Biochemist: The target's only tryptophan lies in a loop at the binding site. The protein is an Fe-S-oxidoreductase from Bacteriovoracaceae, possibly just one domain of it.

Target sequence: MSKKNRLNTAGKIQEHLKDLNRWSLYKKGMCETCEGLCCYMPVEIKTADLIRMGVLDEFHLELSLKEQIKEALKHPGVTRYTPSTEKFTLAQKPDSSCFFLDAHKRCTIYDKRPDTCRNHPKIGPRPNYCAYMKKEN

Starting minibinder, 65 residues: NPPIYERPWFRRLFRRFVRRVDRFVAALANADEDGGLGSMTEADITRTMARMAADFMRAVRRAQQ

In silico complex, binder last:
């Protein structure tokens, strides 16, 4: 039954998230098979991340900050700049997932991820562990 | 240094997170098909629970700064 399947799905996720012993030691490549739970939060990034991502290049660093912001905001994956923190924010889709997360739950810029996303497993509740959830079946 | 998961501030955040997850699952179980929670697909449920986990992880990151 559709309701039974929905409750079974919720129950599996609930059990996984409530038990830190079920969180996985992070390993390279792990995100390719993950549901992408951490891709549903706002991601703040710095100018250096934008260069790694290819949104800006090193020659843009010679421009004024105002011009750098203007160039960065032309990219549909960058939604705003916050002067008080000196950071940009990545755009989110209507479902609150990251602009760069594709329909298969894969990051389209994985090899060029911002430091925020790259460092996420290191600073979580168990350093180097993440709330990995294998993609469905 | 003691592991983060043994620290009182972390246990408080984690307990709050677990309560939020538990309340959502209970609400799903009690929902009729009349829109709101009753109309959520499996993908909607996964996304919603992913956001709860993301909010918790963001709170942990902020507390460590």
């Amino acid at each position: 039954m559709s309701k039974k399947n929905r409750l079974n799905t919720a129950g599996k996720i609930q059990e996984h998230l409530k038990d830190l012993n079920r969180w996985s030691l992070y390993k390279k490549g792990m995100c390719e098979t993950c549901e992408g739970l951490c891709c549903y939060m706002p991601v703040e990034i710095k100018t250096a991340d934008l260069i790694r991502m290819g949104v800006l290049d090193e020659f843009h660093l010679e421009l004024s900050l105002k011009e750098q912001i203007k160039e960065a905001l032309k990219h549909p994956g960058v939604t705003r700049y916050t002067p008080s923190t000196e950071k940009f924010t990545l755009a989110q889709k209507p479902d609150s997932s990251c602009f760069f997360l594709d329909a298969h739950k894969r990051c389209t810029i994985y090899d060029k991820r911002p430091d925020t996303c790259r460092n996420h497993p290191k600073i979580g509740p168990r350093p180097n562990y993440c709330a990995y959830m294998k993609k469905e079946n | 240094n003691p592991p983060i998961y043994e620290r009182p501030w972390f246990r408080r955040l984690f307990r709050r997170f677990v309560r939020r997850v538990d309340r959502f699952v209970a609400a799903l179980a009690n929902a009729d098909e009349d829109g709101g929670l009753g109309s959520m697909t499996e993908a909607d449920i996964t996304r919603t629970m992913a956001r709860m986990a993301a909010d918790f992880m963001r709170a942990v990151r902020r507390a460590q700064q």

How do they meet?

Structural biologist: The binder's first helix lies against target Gln14, Leu17, Lys18 and Leu20, while its second runs from Arg6 past Tyr40 to that tryptophan, Trp23. All structures and binding effects here are inferred by computation, not observed.

Biochemist: If A54P is the only change to the binder, does predicted binding stay the same?

Structural biologist: No, it drops sharply. Ala54, in the second helix, rests on target Tyr40 and Met41, and the variant has no reliable pose. Proline lacks a backbone NH and probably distorts the helix.

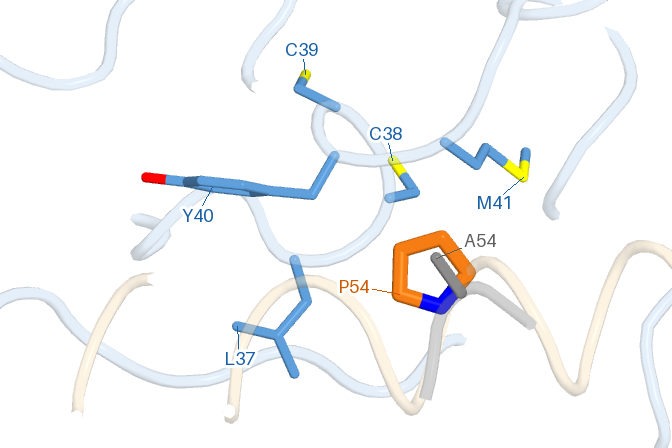
A54P laid onto the earlier pose near Tyr40 and Met41, with the old side chain gray, the new one orange and target residues blue. Each close-up shows one of several predicted models, with close polar atoms joined by dashes; the text goes by what most predictions agree on, which may be fewer bonds.

Biochemist: I need a binder at least as good as the start. Does M57Y clear that bar?

Structural biologist: No, it is predicted to fall short. Met57, further along that helix, nestles among target Trp23, Cys38 and His120. Tyrosine's placement is uncertain, but a rigid ring may fit less well than flexible methionine.

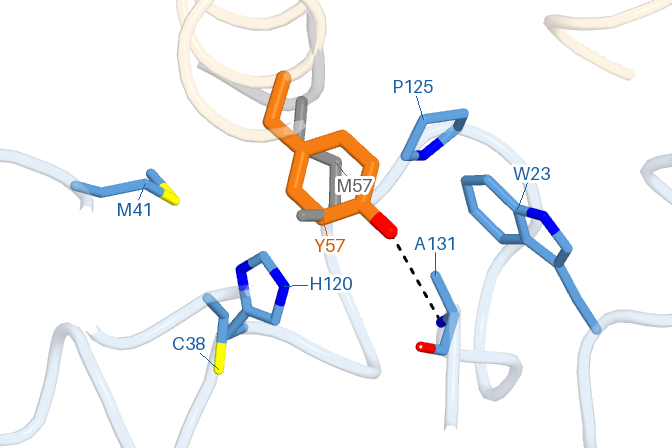
M57Y with target Trp23, Cys38 and His120.

Biochemist: Briefly, what does Q64W do?

Structural biologist: It erodes predicted binding. Gln64, near the binder's C-terminus, hydrogen-bonds to the backbone of target Ile123. No dependable pose emerges, though tryptophan plausibly cannot reproduce that bond.

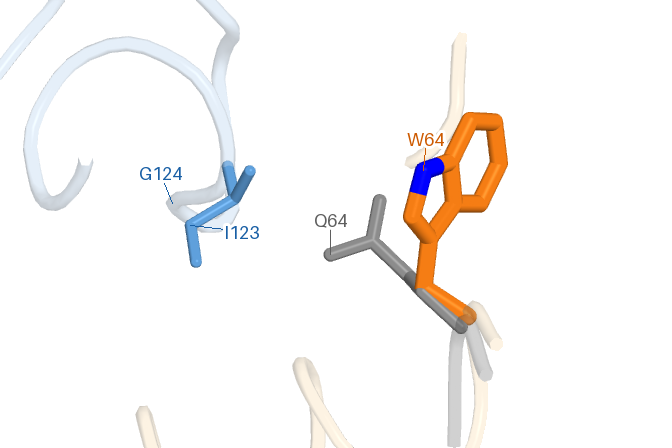
Q64W beside target Ile123 and Gly124.

Biochemist: Would R61A alone leave binding unchanged?

Structural biologist: No, modelled binding decreases. Arg61, late in the second helix, leans on target Ile123. The variant cannot be placed with confidence; alanine may simply lack the reach.

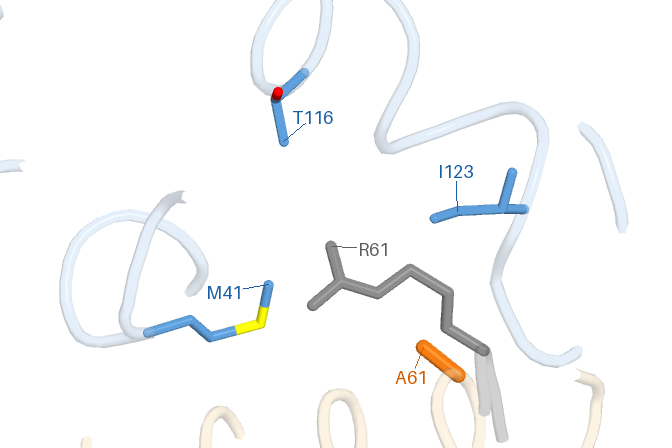
R61A with target Met41, Thr116 and Ile123.

Biochemist: Does A53D measure up to the starting design?

Structural biologist: No, it is expected to bind less well. Ala53, midway along the second helix, touches target Leu17. The new pose is unresolved, but burying a carboxylate against leucine would be costly.

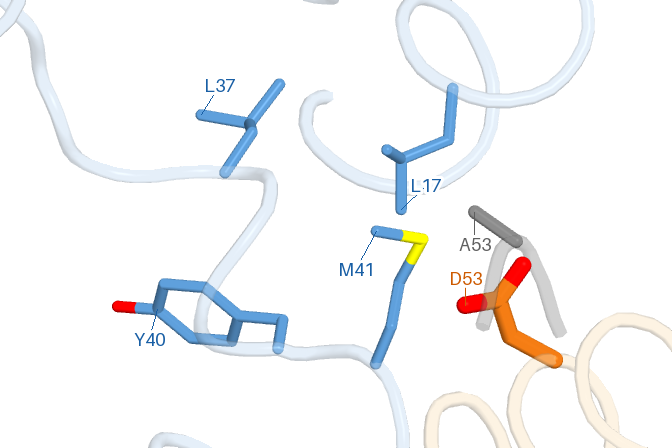
A53D near target Leu17 and Leu37.

Biochemist: What is the combined effect of F17A, D22H and A29L?

Structural biologist: Predicted binding falls steeply. In the first helix, Phe17 contacts target Leu17, Asp22 hydrogen-bonds to Gln14 and forms a salt bridge with Lys18, and Ala29 makes a backbone hydrogen bond with Lys3. The variant has no trustworthy pose. Losing the ring or the charge could matter, but I cannot separate the mutations.

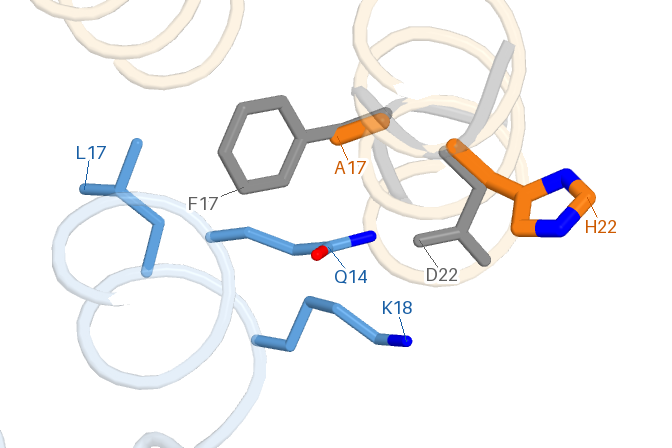
D22H and F17A laid onto the earlier pose, with target Gln14, Leu17 and Lys18.

Biochemist: With only R58L, does binding hold steady?

Structural biologist: No, the predictions show a large increase, making this the best design so far. Arg58, in the second helix, only grazes target Met41 and Pro42, whereas leucine settles against both. That nonpolar patch probably prefers an uncharged, hydrophobic partner. Binder Val25 also gains contact with target Ala10, and Met57 with Leu37.

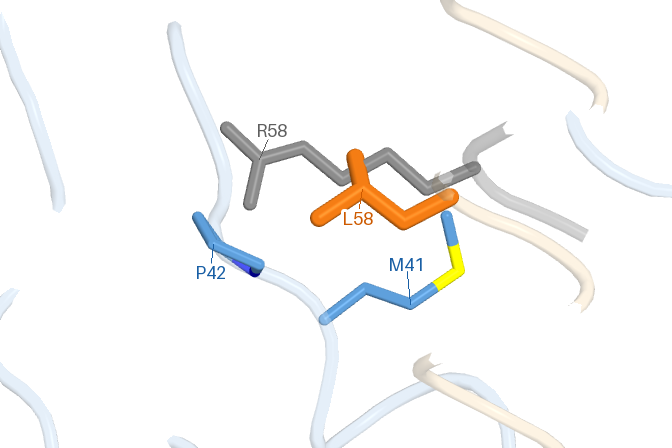
R58L against target Met41 and Pro42.

Biochemist: Can a variant with D22Y, T41L and F56L match that design?

Structural biologist: No, its predicted binding is far weaker. It replaces Asp22, the partner of target Gln14 and Lys18; loop residue Thr41, which brushes Met1 and Arg6; and Phe56, which rests on Pro125 from the second helix. No clear pose results. Both variants lacking Asp22 fare badly, but neither isolates it.

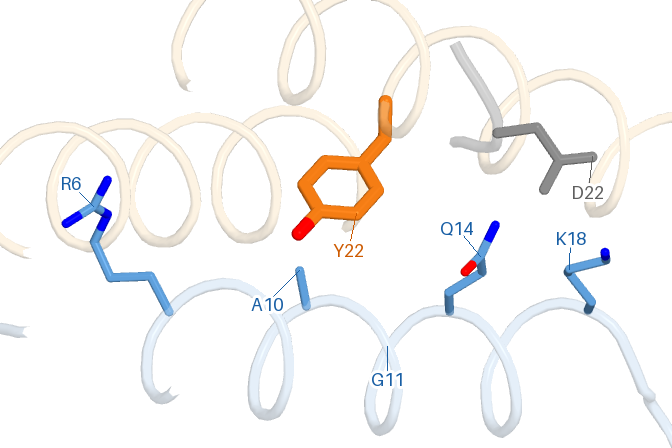
D22Y laid onto the earlier pose, near target Gln14 and Lys18.

Biochemist: How does M57Q change binding?

Structural biologist: It lowers predicted binding relative to the R58L design. There, Met57 touches target Leu37, Cys38, Met41, His120 and Pro125. Glutamine keeps the last two, reaches Trp23 and hydrogen-bonds to His120, but loses the rest. Taken with tyrosine, this suggests the pocket wants a side chain both flexible and nonpolar.

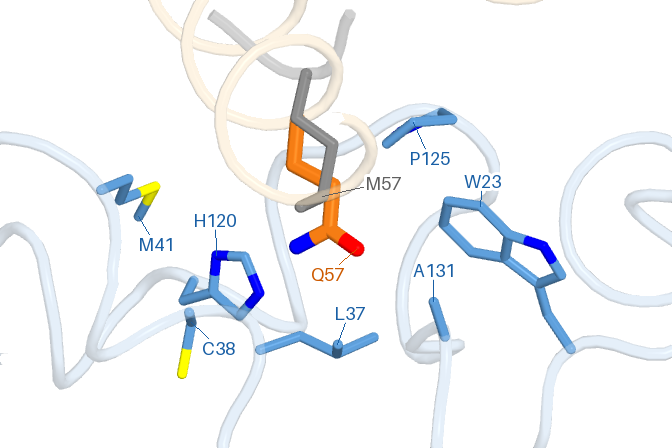
M57Q among target Trp23, Leu37, Cys38, Met41, His120 and Pro125.

Biochemist: If V21L is the sole difference from the best design so far, is binding the same?

Structural biologist: No, computed binding increases, and Leu21 is carried forward. This first-helix position trades contact with target Gln14 for Leu17. The longer side chain presumably finds a better hydrophobic partner, although binder Asp22 loses its packing against Lys18.

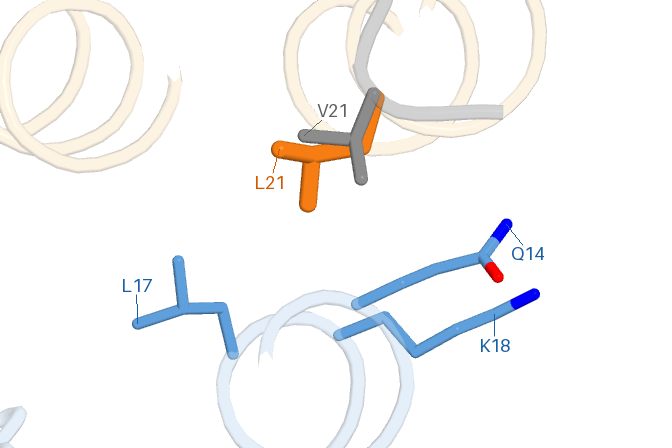
V21L with target Gln14, Leu17 and Lys18.

Biochemist: Is the A26E variant at least as good as that?

Structural biologist: Yes, it roughly matches it in predicted binding, though Ala26 stays. Neither side chain at this first-helix position contacts the target consistently, which probably explains the indifference.

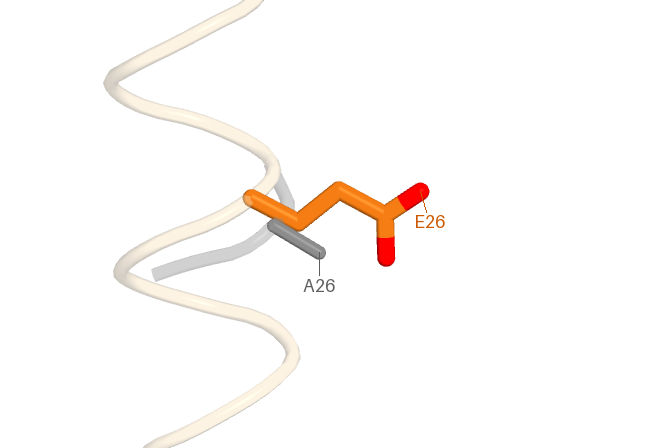
A26E, with no target residue close enough to be drawn.

Biochemist: Sum up L28I, A31F and R61Y together.

Structural biologist: They leave predicted binding about where it is, and none is kept. In the first helix, Ile28 meets target Arg6 and Leu7, where Leu28 makes only glancing contacts. Loop position 31 skims Lys3 either way. Tyr61 lies against Ile123, replacing Arg61's hydrogen bond to His120, while binder Met40 loses its backbone bond to Arg6. Gains and losses may cancel.

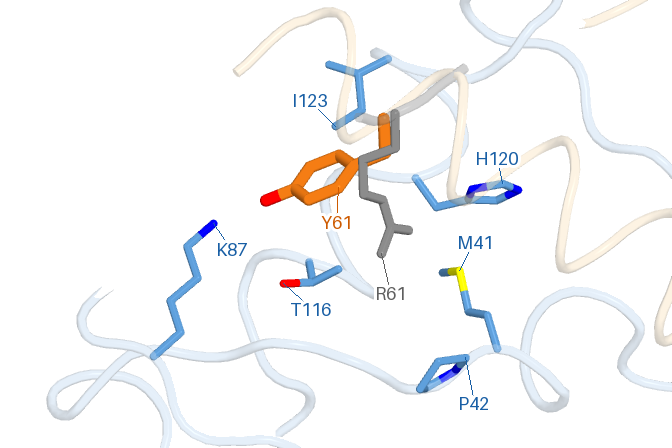
R61Y near target Met41, His120 and Ile123.

Biochemist: Does A50V by itself leave binding as it is?

Structural biologist: No, modelled binding rises, giving a new best design so far. In the second helix, Ala50 now touches just target Leu37; valine adds Tyr40 and Met133, apparently filling spare hydrophobic space. Binder Glu42 also gains a hydrogen bond to Thr9, and Arg47 a salt bridge with Asp95.

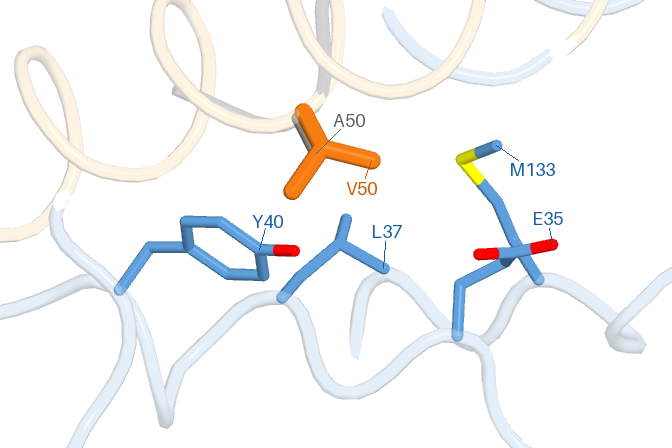
A50V with target Leu37, Tyr40 and Met133.

Biochemist: Do F14M, V50L and R61K together reach that standard?

Structural biologist: No, they fall short in the predictions and are dropped. Phe14, in the first helix, covers target Lys18 and Leu20; methionine keeps only Lys18. Leu50 retains valine's partners, and Lys61 touches Ile123 where Arg61 touches Met41. Binder Arg47 loses its salt bridge too. Uncovering Leu20 may contribute, but no mutation can be singled out.

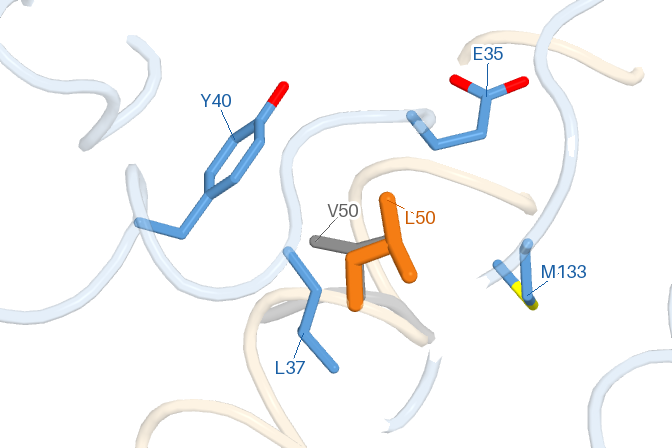
V50L with target Leu37, Tyr40 and Met133.

Biochemist: What follows from F10D?

Structural biologist: Predicted binding weakens, so Phe10 stays. Its ring, early in the first helix, lies against target Leu20 and Pro125, while aspartate scarcely reaches Gly124 and Pro125. A short, charged group seems a poor cover for that nonpolar surface.

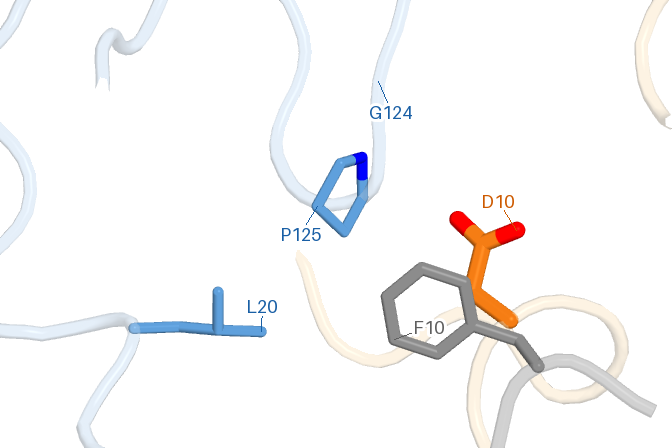
F10D near target Leu20, Gly124 and Pro125.

Biochemist: If Y5W, E42N and L58Y are added to the best design so far, is binding unchanged?

Structural biologist: No, it is predicted to increase, and all are kept. In the N-terminal loop, Trp5 contacts target Pro127 in place of Tyr5's Leu20 and Arg126. Asn42, early in the second helix, trades Asn5 and Arg6 for Met1, keeps the Thr9 hydrogen bond and removes a negative charge near target Glu136. Tyr58 preserves the packing on Met41 and Pro42 and adds a hydrogen bond to Glu44. Any of these could contribute.

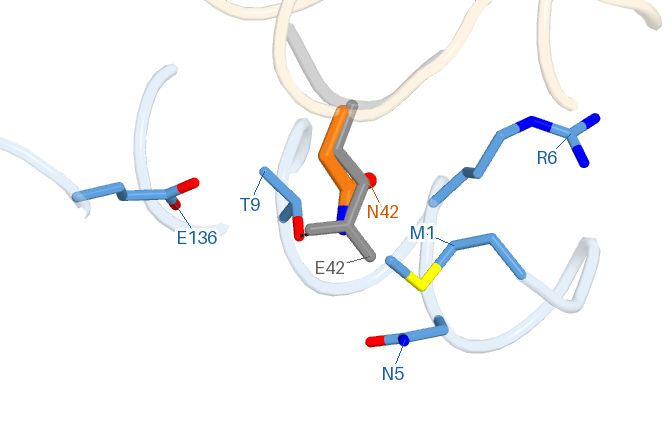
E42N with target Met1, Asn5, Arg6, Thr9 and Glu136.

Biochemist: Which design comes out best overall?

Structural biologist: That last variant, which differs from the start by Y5W, V21L, E42N, A50V and R58Y. Its predicted binding is far stronger, and its modelled interface is confident.

Final sequence: NPPIWERPWFRRLFRRFVRRLDRFVAALANADEDGGLGSMTNADITRTMVRMAADFMYAVRRAQQ

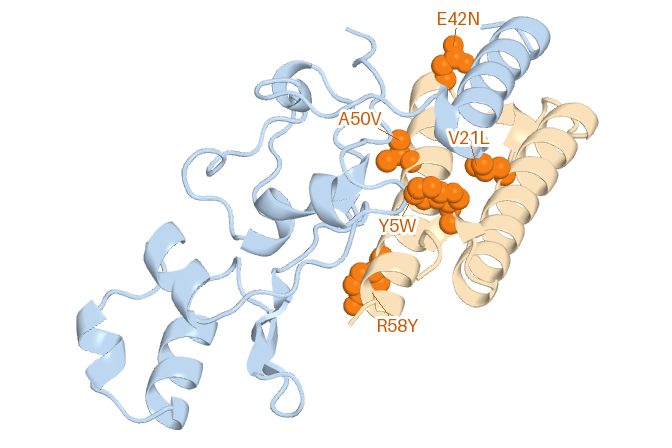
The final complex, with the target pale blue, the binder pale orange and side chains differing from the start as orange spheres.

Biochemist: What does this target want from a binder?

Structural biologist: The predictions favor well-fitted hydrophobic side chains on both helices. On the first, that means phenylalanine at binder position 10 for target Leu20 and Pro125, and leucine at 21 for Leu17. On the second, it means valine at 50 for Leu37, Tyr40 and Met133, alanines at 53 and 54, methionine at 57 in the pocket beside Trp23, and leucine or tyrosine at 58 over Met41 and Pro42.

They also favor keeping binder Gln64 for the target's Ile123 backbone and a long side chain at 61. Phe14, Phe17, Asp22 and Phe56, along with Trp5 and Asn42, look worth retaining, though that evidence comes only from combined mutations. They disfavor proline at 54, aspartate at 10 or 53, arginine at 58, tryptophan at 64, and tyrosine or glutamine at 57.